Mutating a minibinder against a DUF5615 domain-containing protein

The target was a DUF5615 domain-containing protein, or possibly one domain of it, from an unclassified Verrucomicrobiota bacterium. The site lay along its last strand and the neighbouring helices and loops. All structures and binding outcomes here were computed, not measured.

Target sequence: MKFLVDAQLLPALVRWLREAGHEAGHVEDVGLREGGDSAIWTHALQSGAAVVTKDEDFAARSAQAATAPVIVWLRIGNTTNRALRAWIEPRLPGISGLLAQGSRLVEVV

Starting binder, 81 residues: METVRDAERRLREAFERAIRNGTFILISLTPDGRLRVEEATEDGVIEVDLEAPRDSFPITVRIRDRLLREYRRRARRRRRD

Backbone model:
Amino acid sequence: MKFLVDAQLLPALVRWLREAGHEAGHVEDVGLREGGDSAIWTHALQSGAAVVTKDEDFAARSAQAATAPVIVWLRIGNTTNRALRAWIEPRLPGISGLLAQGSRLVEVV
Amino acid sequence: METVRDAERRLREAFERAIRNGTFILISLTPDGRLRVEEATEDGVIEVDLEAPRDSFPITVRIRDRLLREYRRRARRRRRD
Repeated sequence: MKFLVDAQLLPALVRWLREAGHEAGHVEDVGLREGGDSAIWTHALQSGAAVVTKDEDFAARSAQAATAPVIVWLRIGNTTNRALRAWIEPRLPGISGLLAQGSRLVEVV
Repeated sequence: METVRDAERRLREAFERAIRNGTFILISLTPDGRLRVEEATEDGVIEVDLEAPRDSFPITVRIRDRLLREYRRRARRRRRD
């Protein structure tokens, strides 16, 4: 699984990531809906997935930790499906490129 | 601090280019522990190298929050003009 989308993000983002050619899943799909941030972190490490989140705490932990999953931190507020799609789609090629170059944290503005 | 001030200057420059070009900013943590600021385009990413040690992340986040608010305001004014 290439992307693991956090509970705070809309499940439609998983669909759009898949349409863009990526493997993706939502935390609810892997039984982590009620899991805390630590469970999501551990699952992402074990499965080699990048965590897609709006939560600054994931980014901050990643920046300070010796071992961390890849984090994609979306700097967008609460939004509709339409607005989120329009915002993320032009950014996806750049995000993918940075991840392919070995970046461990990508902050998307 | 000099490193923080240099990071702020380079971040501001990247935000200014993004407003002019109608593009956006990606900030990444490289495998060797530096923060890297890049302007993302339809065709890829233009690299803007920024040296910021990992332990400065909380300070640079506050700078980015301020710049993001300014960027959104300036982008709206540009469209009105």

In the starting model, the binder's first strand paired with target residues Arg104 to Val109, and its second helix lay across the target's Trp73 and Arg75. Each variant was built on the baseline, the best design at that point, and compared with it.

The first variant, with valine in place of Phe57 and glutamate in place of Leu68, was predicted to bind far more loosely. The phenylalanine had covered the target's Ala59, Ala60, Ala63, Trp73 and Leu105, and the leucine had rested on its Arg75 and Val109. No reliable pose emerged. Shrinking one hydrophobic side chain while charging another may have removed too much nonpolar surface.

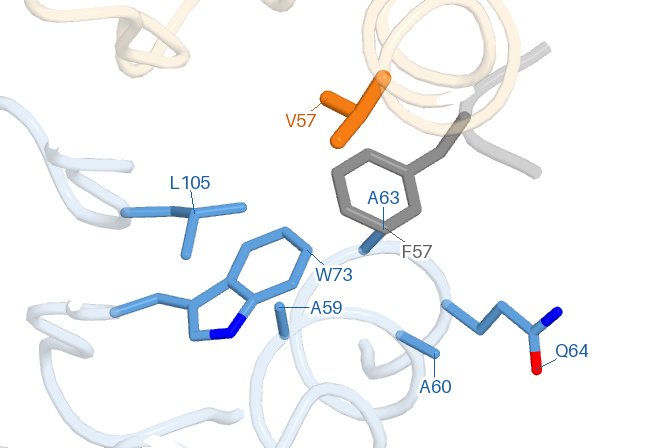
Valine (orange) in place of Phe57 (gray), with target residues in blue, including Ala63, Trp73 and Leu105. Only one of the repeated predictions is pictured each time, with dashes for its possible hydrogen bonds; the text goes by what most predictions agree on, which may be fewer bonds.

Relative to the baseline, the variant with leucine in place of Ile27 was predicted to bind worse. The isoleucine had shared backbone hydrogen bonds with the target's Glu107 and packed against it, whereas the variant could not be placed with confidence. Isoleucine branches at its beta carbon, which favors a strand, so leucine may have supported the pairing less well.

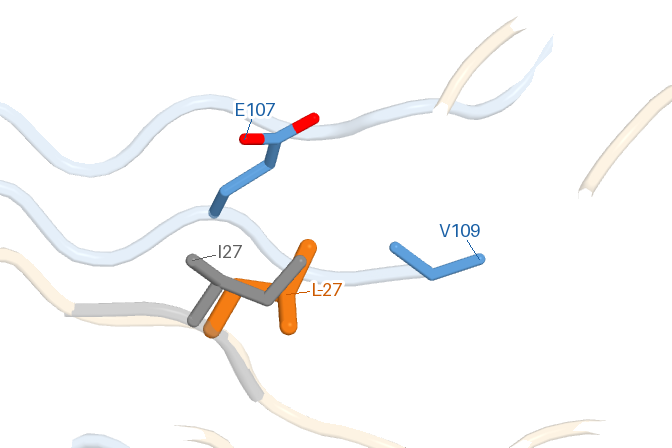
Leucine in place of Ile27, with target Glu107 and Val109.

Isoleucine in place of Phe15, phenylalanine in place of Leu26 and lysine in place of Ile27 were expected to leave the binder much less able to bind. The original residues had touched, respectively, the target's Val109, its patch of Gly94, Ile95, Leu98 and Val108, and its Glu107. A ring might have crowded that patch, but with three mutations and no dependable pose, the cause stayed open.

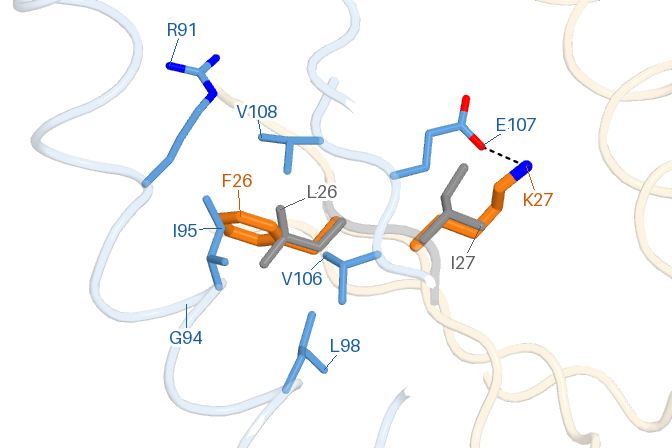
Phenylalanine in place of Leu26 and lysine in place of Ile27, with target Ile95, Leu98, Glu107 and Val108.

With valine in place of Ala40, predicted binding improved, and this became the baseline. Neither residue made steady target contact from the binder's second strand. Elsewhere, binder Ser28 gained packing on target Val106, while binder Val45 and Phe57 lost some packing. The contacts gave no clear explanation, though valine's preference for strands may have steadied the sheet.

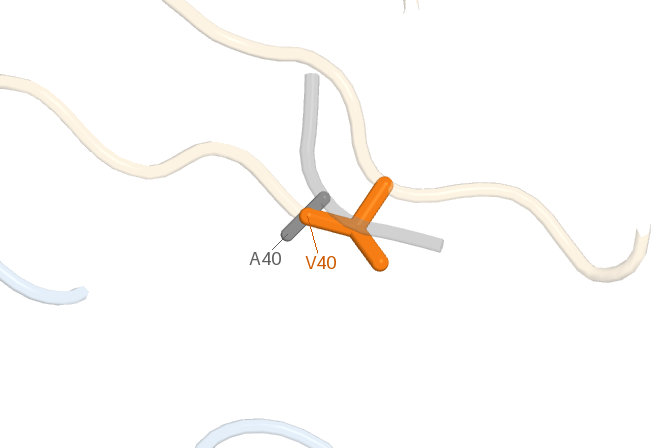
Valine in place of Ala40, with no target residue near enough to draw.

Alanine in place of Ser28, arginine in place of Glu42 and valine in place of Leu68 together produced tighter predicted binding, and all were carried forward. Ala28 kept the serine's contact with target Leu98 but not with Val106, Val68 still rested on target Arg75 and Val109, and position 42 stayed off the interface. Binder Leu29 gained packing on target Arg104. Losing a hydroxyl beside a leucine could have helped, but no mutation was isolated.

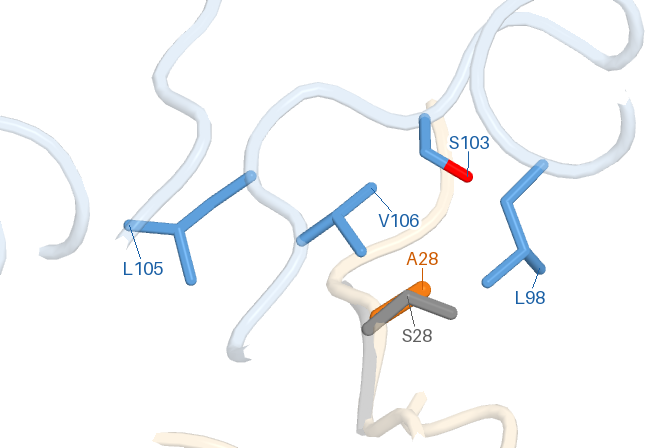
Alanine in place of Ser28, with target Leu98 and Val106.

Against this new baseline, asparagine in place of Val45 was expected to weaken binding. The valine had only grazed target Gly94, and the asparagine made no lasting contact. So small a loss hardly explained the result; asparagine may simply have suited the binder's third strand less well.

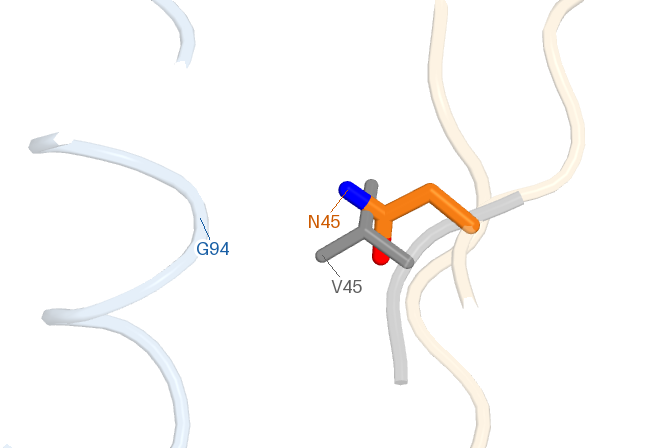
Asparagine in place of Val45, with target Gly94.

The variant with threonine in place of Ile27, proline in place of Asp65 and tyrosine in place of Val68 was predicted to be far less able to bind. Thr27 kept the backbone pairing with target Glu107 but traded packing for a hydrogen bond. Tyr68 hydrogen-bonded to target Arg75 but left Val109. Two salt bridges vanished, from binder Asp65 to target Arg75 and from binder Arg64 to target Glu107. Proline may also have distorted the helix.

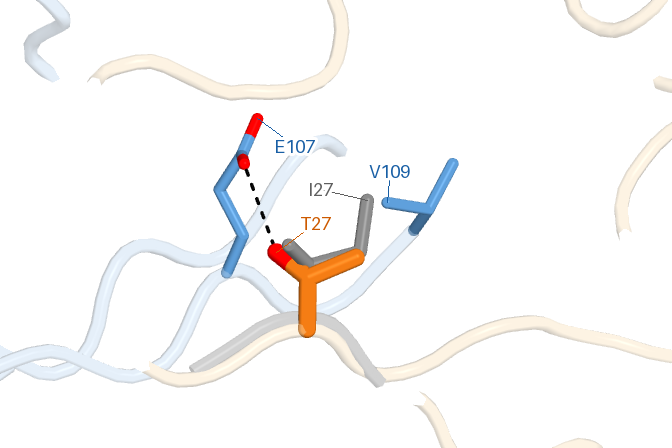
Threonine in place of Ile27, with target Glu107 and Val109.

For isoleucine in place of Ala7 and lysine in place of Arg72, the prediction was improved binding, and both joined the baseline. Arg72 had only brushed the target loop from Arg75 to Gly77, whereas lysine hydrogen-bonded to the backbone of that Arg75. Position 7 had no steady target contact either way, and binder Phe15 lost its packing on target Val109. The new bond was a plausible contributor, although Ile7 could have acted through the fold.

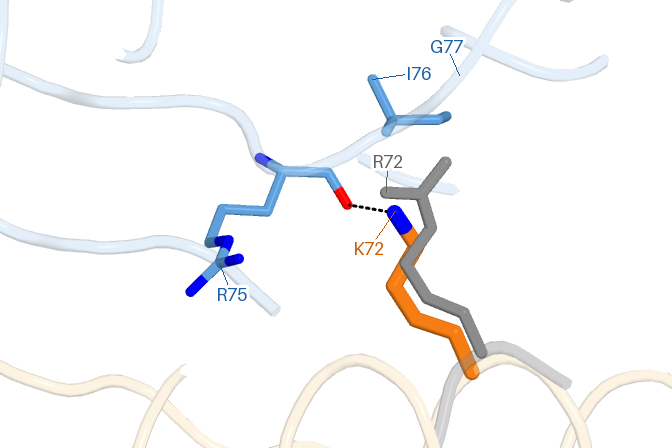
Lysine in place of Arg72, with target Arg75, Ile76 and Gly77.

Lysine in place of Arg12 and alanine in place of Ile25 gave much looser binding in the model. Position 12 stayed away from the target. Ile25 had paired its backbone with target Val109, but alanine made only glancing contact there and at Glu107. As a weaker strand former, it may have let that end of the pairing fray.

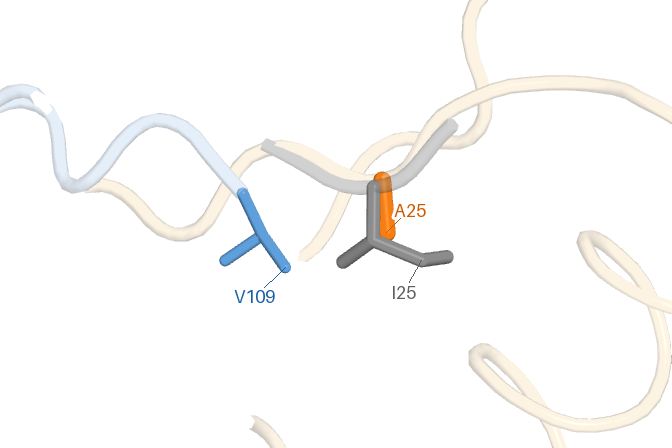
Alanine in place of Ile25, with target Val109.

Relative to the baseline, the variant with arginine in place of Leu29 and valine in place of Thr60 was predicted to bind far worse. Leu29 had packed on target Ala63, Arg104 and Leu105 and paired with the backbone of the last two. Arginine lost that packing and the pairing with Arg104, gaining a backbone hydrogen bond to target Ser103. Binder Phe57 also came off target Leu105, while position 60 remained out of contact.

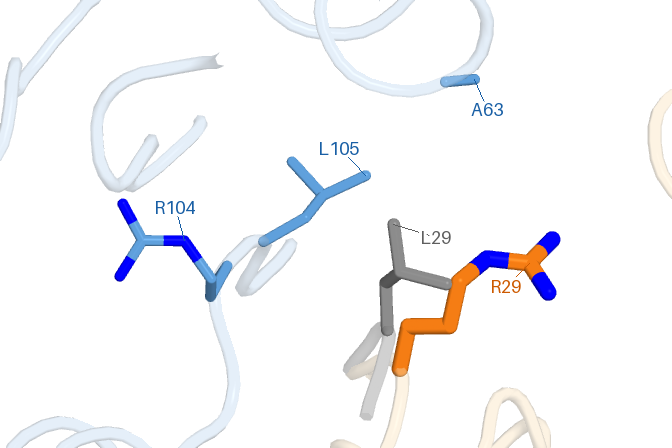
Arginine in place of Leu29, with target Ala63, Arg104 and Leu105.

Lysine in place of Arg64 was expected to leave the binder much less able to bind. It kept the salt bridge to target Glu107 and packed against that residue, but sat near the like charge of target Arg75, and binder Leu29 and Phe57 both lost their packing on target Leu105. Charge alone was apparently insufficient; arginine's longer reach and broader head may have held the helix in a better position.

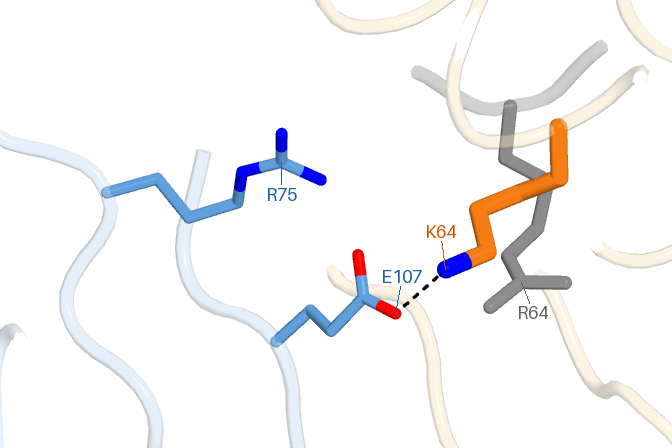
Lysine in place of Arg64, with target Arg75 and Glu107.

With arginine in place of Leu29 on its own, predicted binding deteriorated. Backbone pairing with target Arg104 and Leu105 survived, and a hydrogen bond formed to the backbone of target Ala63, but the leucine's packing on all three was gone. This suggested that a polar bond was a poor trade for nonpolar contact here.

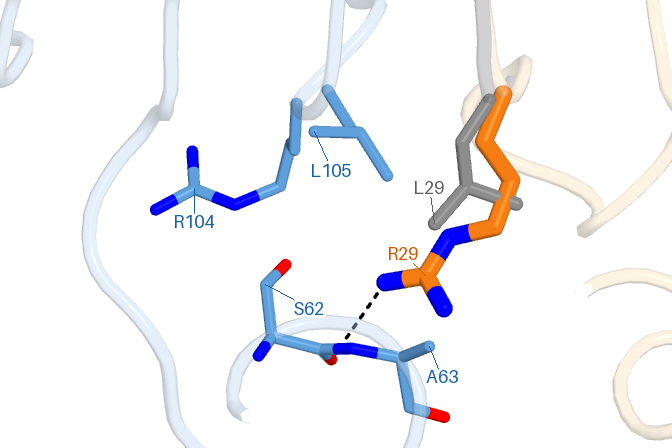
Arginine in place of Leu29, with target Ser62, Ala63, Arg104 and Leu105.

Arginine in place of Leu29, aspartate in place of Thr41 and phenylalanine in place of Tyr71 produced far looser predicted binding. Arg29 again lacked the leucine's packing, now bonding to the backbone of target Ser62. Asp41 came just within reach of target Pro90, and Phe71 lost the tyrosine's contact with target Val109. The drop exceeded that for Arg29 alone, so one or both companions probably added to it.

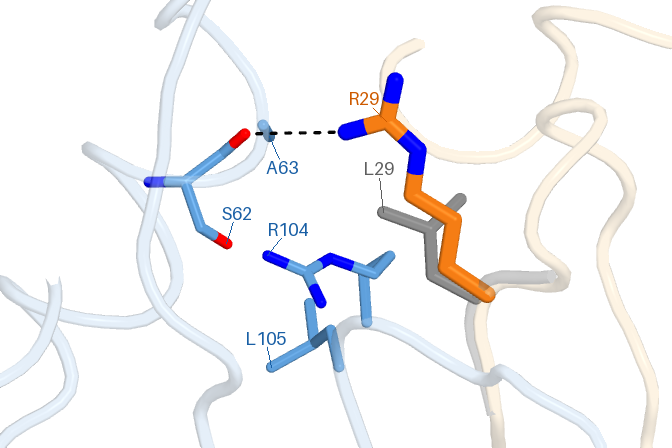
Arginine in place of Leu29, with target Ser62, Ala63, Arg104 and Leu105.

The variant with tryptophan in place of Phe24, alanine in place of Arg64 and isoleucine in place of Val68 was predicted to bind much worse than the baseline. Trp24 still lay on target Pro90 and Arg91, and Ile68 on target Arg75 and Val109. Alanine could not make the salt bridge to target Glu107, which made it the likeliest cause, though an unproven one.

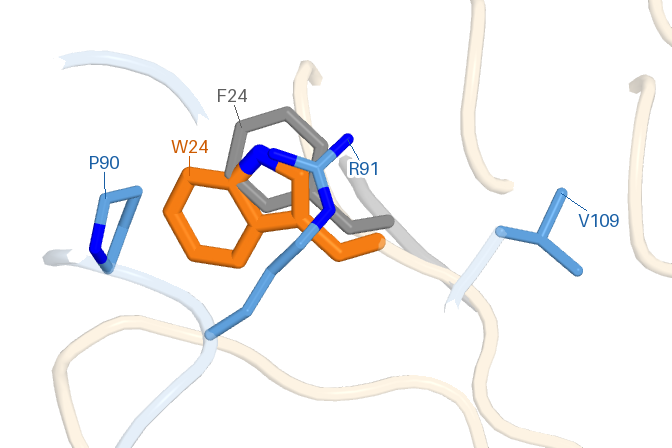
Tryptophan in place of Phe24, with target Pro90, Arg91 and Val109.

Alanine in place of Ile25 with phenylalanine in place of Tyr71 was predicted to leave the binder far less able to bind. Both original residues had held target Val109, one through backbone pairing and the other through packing. No trustworthy pose was found, consistent with a weakened grip on the end of the target's strand.

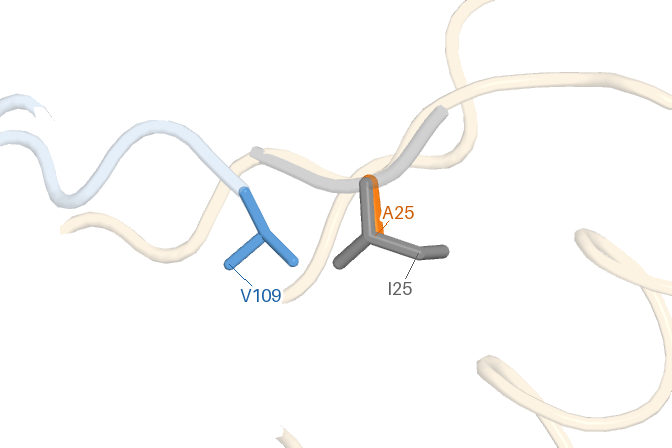
Alanine in place of Ile25, with target Val109.

For proline in place of Arg54 and lysine in place of Arg64, computed binding deteriorated sharply. Position 54 had no steady target contact before or after. Lys64 repeated its earlier behaviour, bridging to target Glu107 near target Arg75 while binder Leu29 and Phe57 slipped off target Leu105. The lysine alone could have accounted for the result.

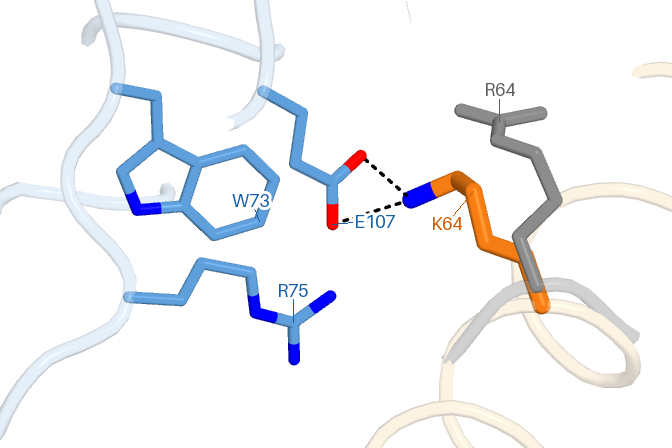
Lysine in place of Arg64, with target Trp73, Arg75 and Glu107.

Glutamate in place of the binder's Ala75 produced roughly equivalent predicted binding and was not kept. Alanine had made no steady contact, and glutamate only skimmed target Arg91. The opposite charges formed no salt bridge, perhaps because the position was too peripheral.

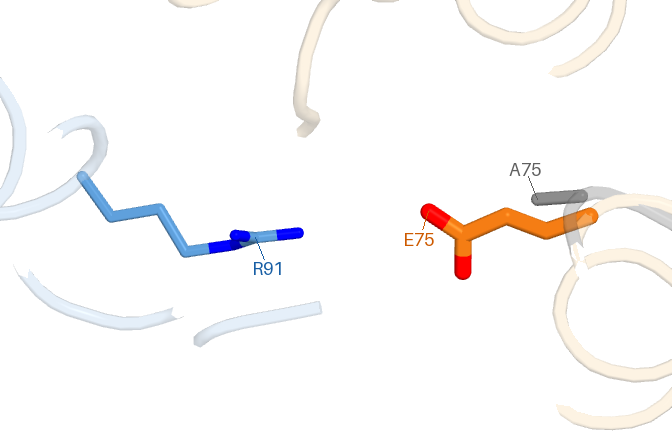
Glutamate in place of binder Ala75, with target Arg91.

Relative to the baseline, valine in place of Arg36, alanine in place of Glu38 and valine in place of Phe57 were together predicted to weaken binding. Val36 lost the arginine's packing on target Leu98 and its hydrogen bond to target Gln101, although binder Glu47 picked up a bond to that glutamine. Ala38 still touched target Leu98, and Val57 rested on target Ala63 instead of Leu105. Thinner cover over the two leucines was a plausible reason.

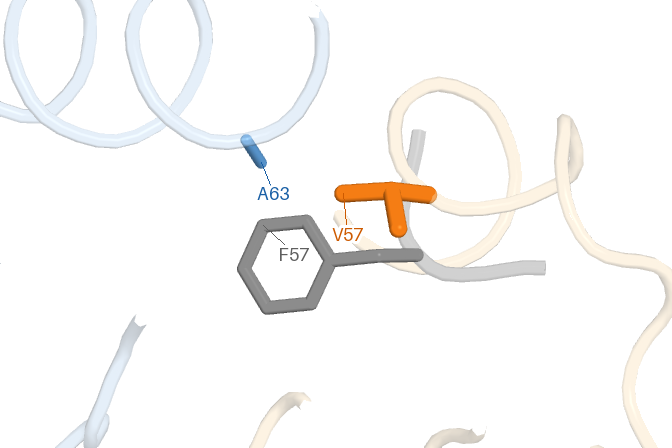
Valine in place of Phe57, with the old binder laid onto the new pose and target Ala63 drawn.

Glutamine in place of Asp65 was expected to leave the binder about as able to bind, and the baseline stood. Aspartate had formed a salt bridge with target Arg75 while sitting near the like charge of target Glu56. Glutamine gave up the bridge but hydrogen-bonded to that glutamate, so loss and gain may have cancelled.

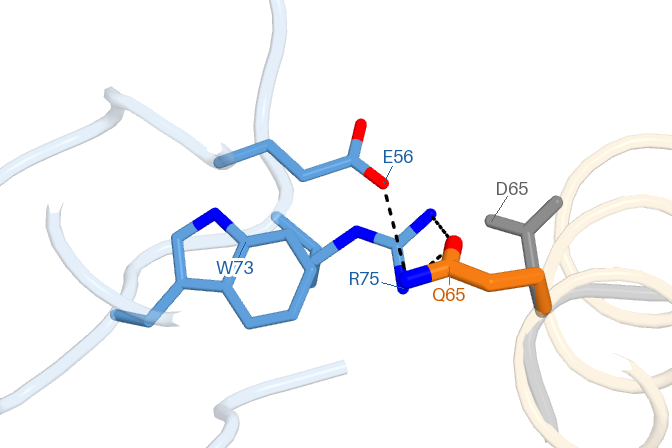
Glutamine in place of Asp65, with target Glu56, Trp73 and Arg75.

The best design carried Ile7, Ala28, Val40, Arg42, Val68 and Lys72. It was predicted to bind far better than the start, with a confidently modelled interface.

Final sequence: METVRDIERRLREAFERAIRNGTFILIALTPDGRLRVEEVTRDGVIEVDLEAPRDSFPITVRIRDRLVREYKRRARRRRRD

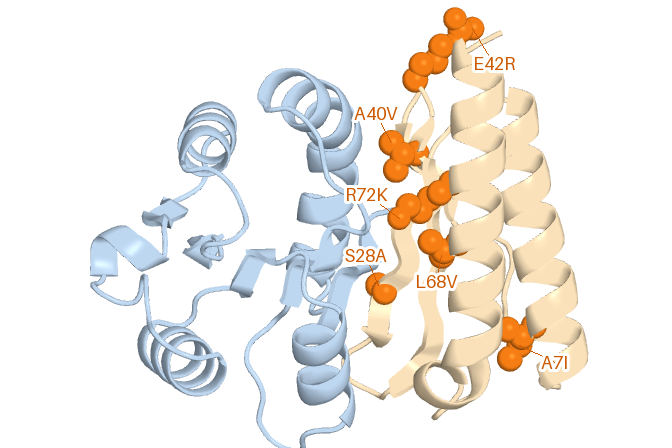
The final complex, with the target pale blue, the binder pale orange and side chains that differ from the start as orange spheres.

The predictions favored a binder strand paired with the target from Arg104 to Val109, with isoleucine at binder positions 25 and 27 and leucine at 29. Hydrophobic cover accompanied it: binder Phe24 on target Pro90 and Arg91, Leu26 on the patch around target Leu98, and Phe57 on target Leu105. The best design also had alanine at binder position 28 and Arg36 reaching target Gln101, though neither was tested alone.

On the binder's second helix, the models preferred arginine at 64 opposite target Glu107, and the best design set Val68 and Tyr71 against target Val109 and Lys72 on the backbone of target Arg75. Binder position 65 accepted aspartate or glutamine, and 75 alanine or glutamate. Away from the main contacts, valine was favored at binder positions 40 and 45. The predictions argued against leucine at 27, arginine at 29, lysine at 64 and asparagine at 45, and, from combined mutations only, against alanine at 25, valine at 57 and proline within the helix.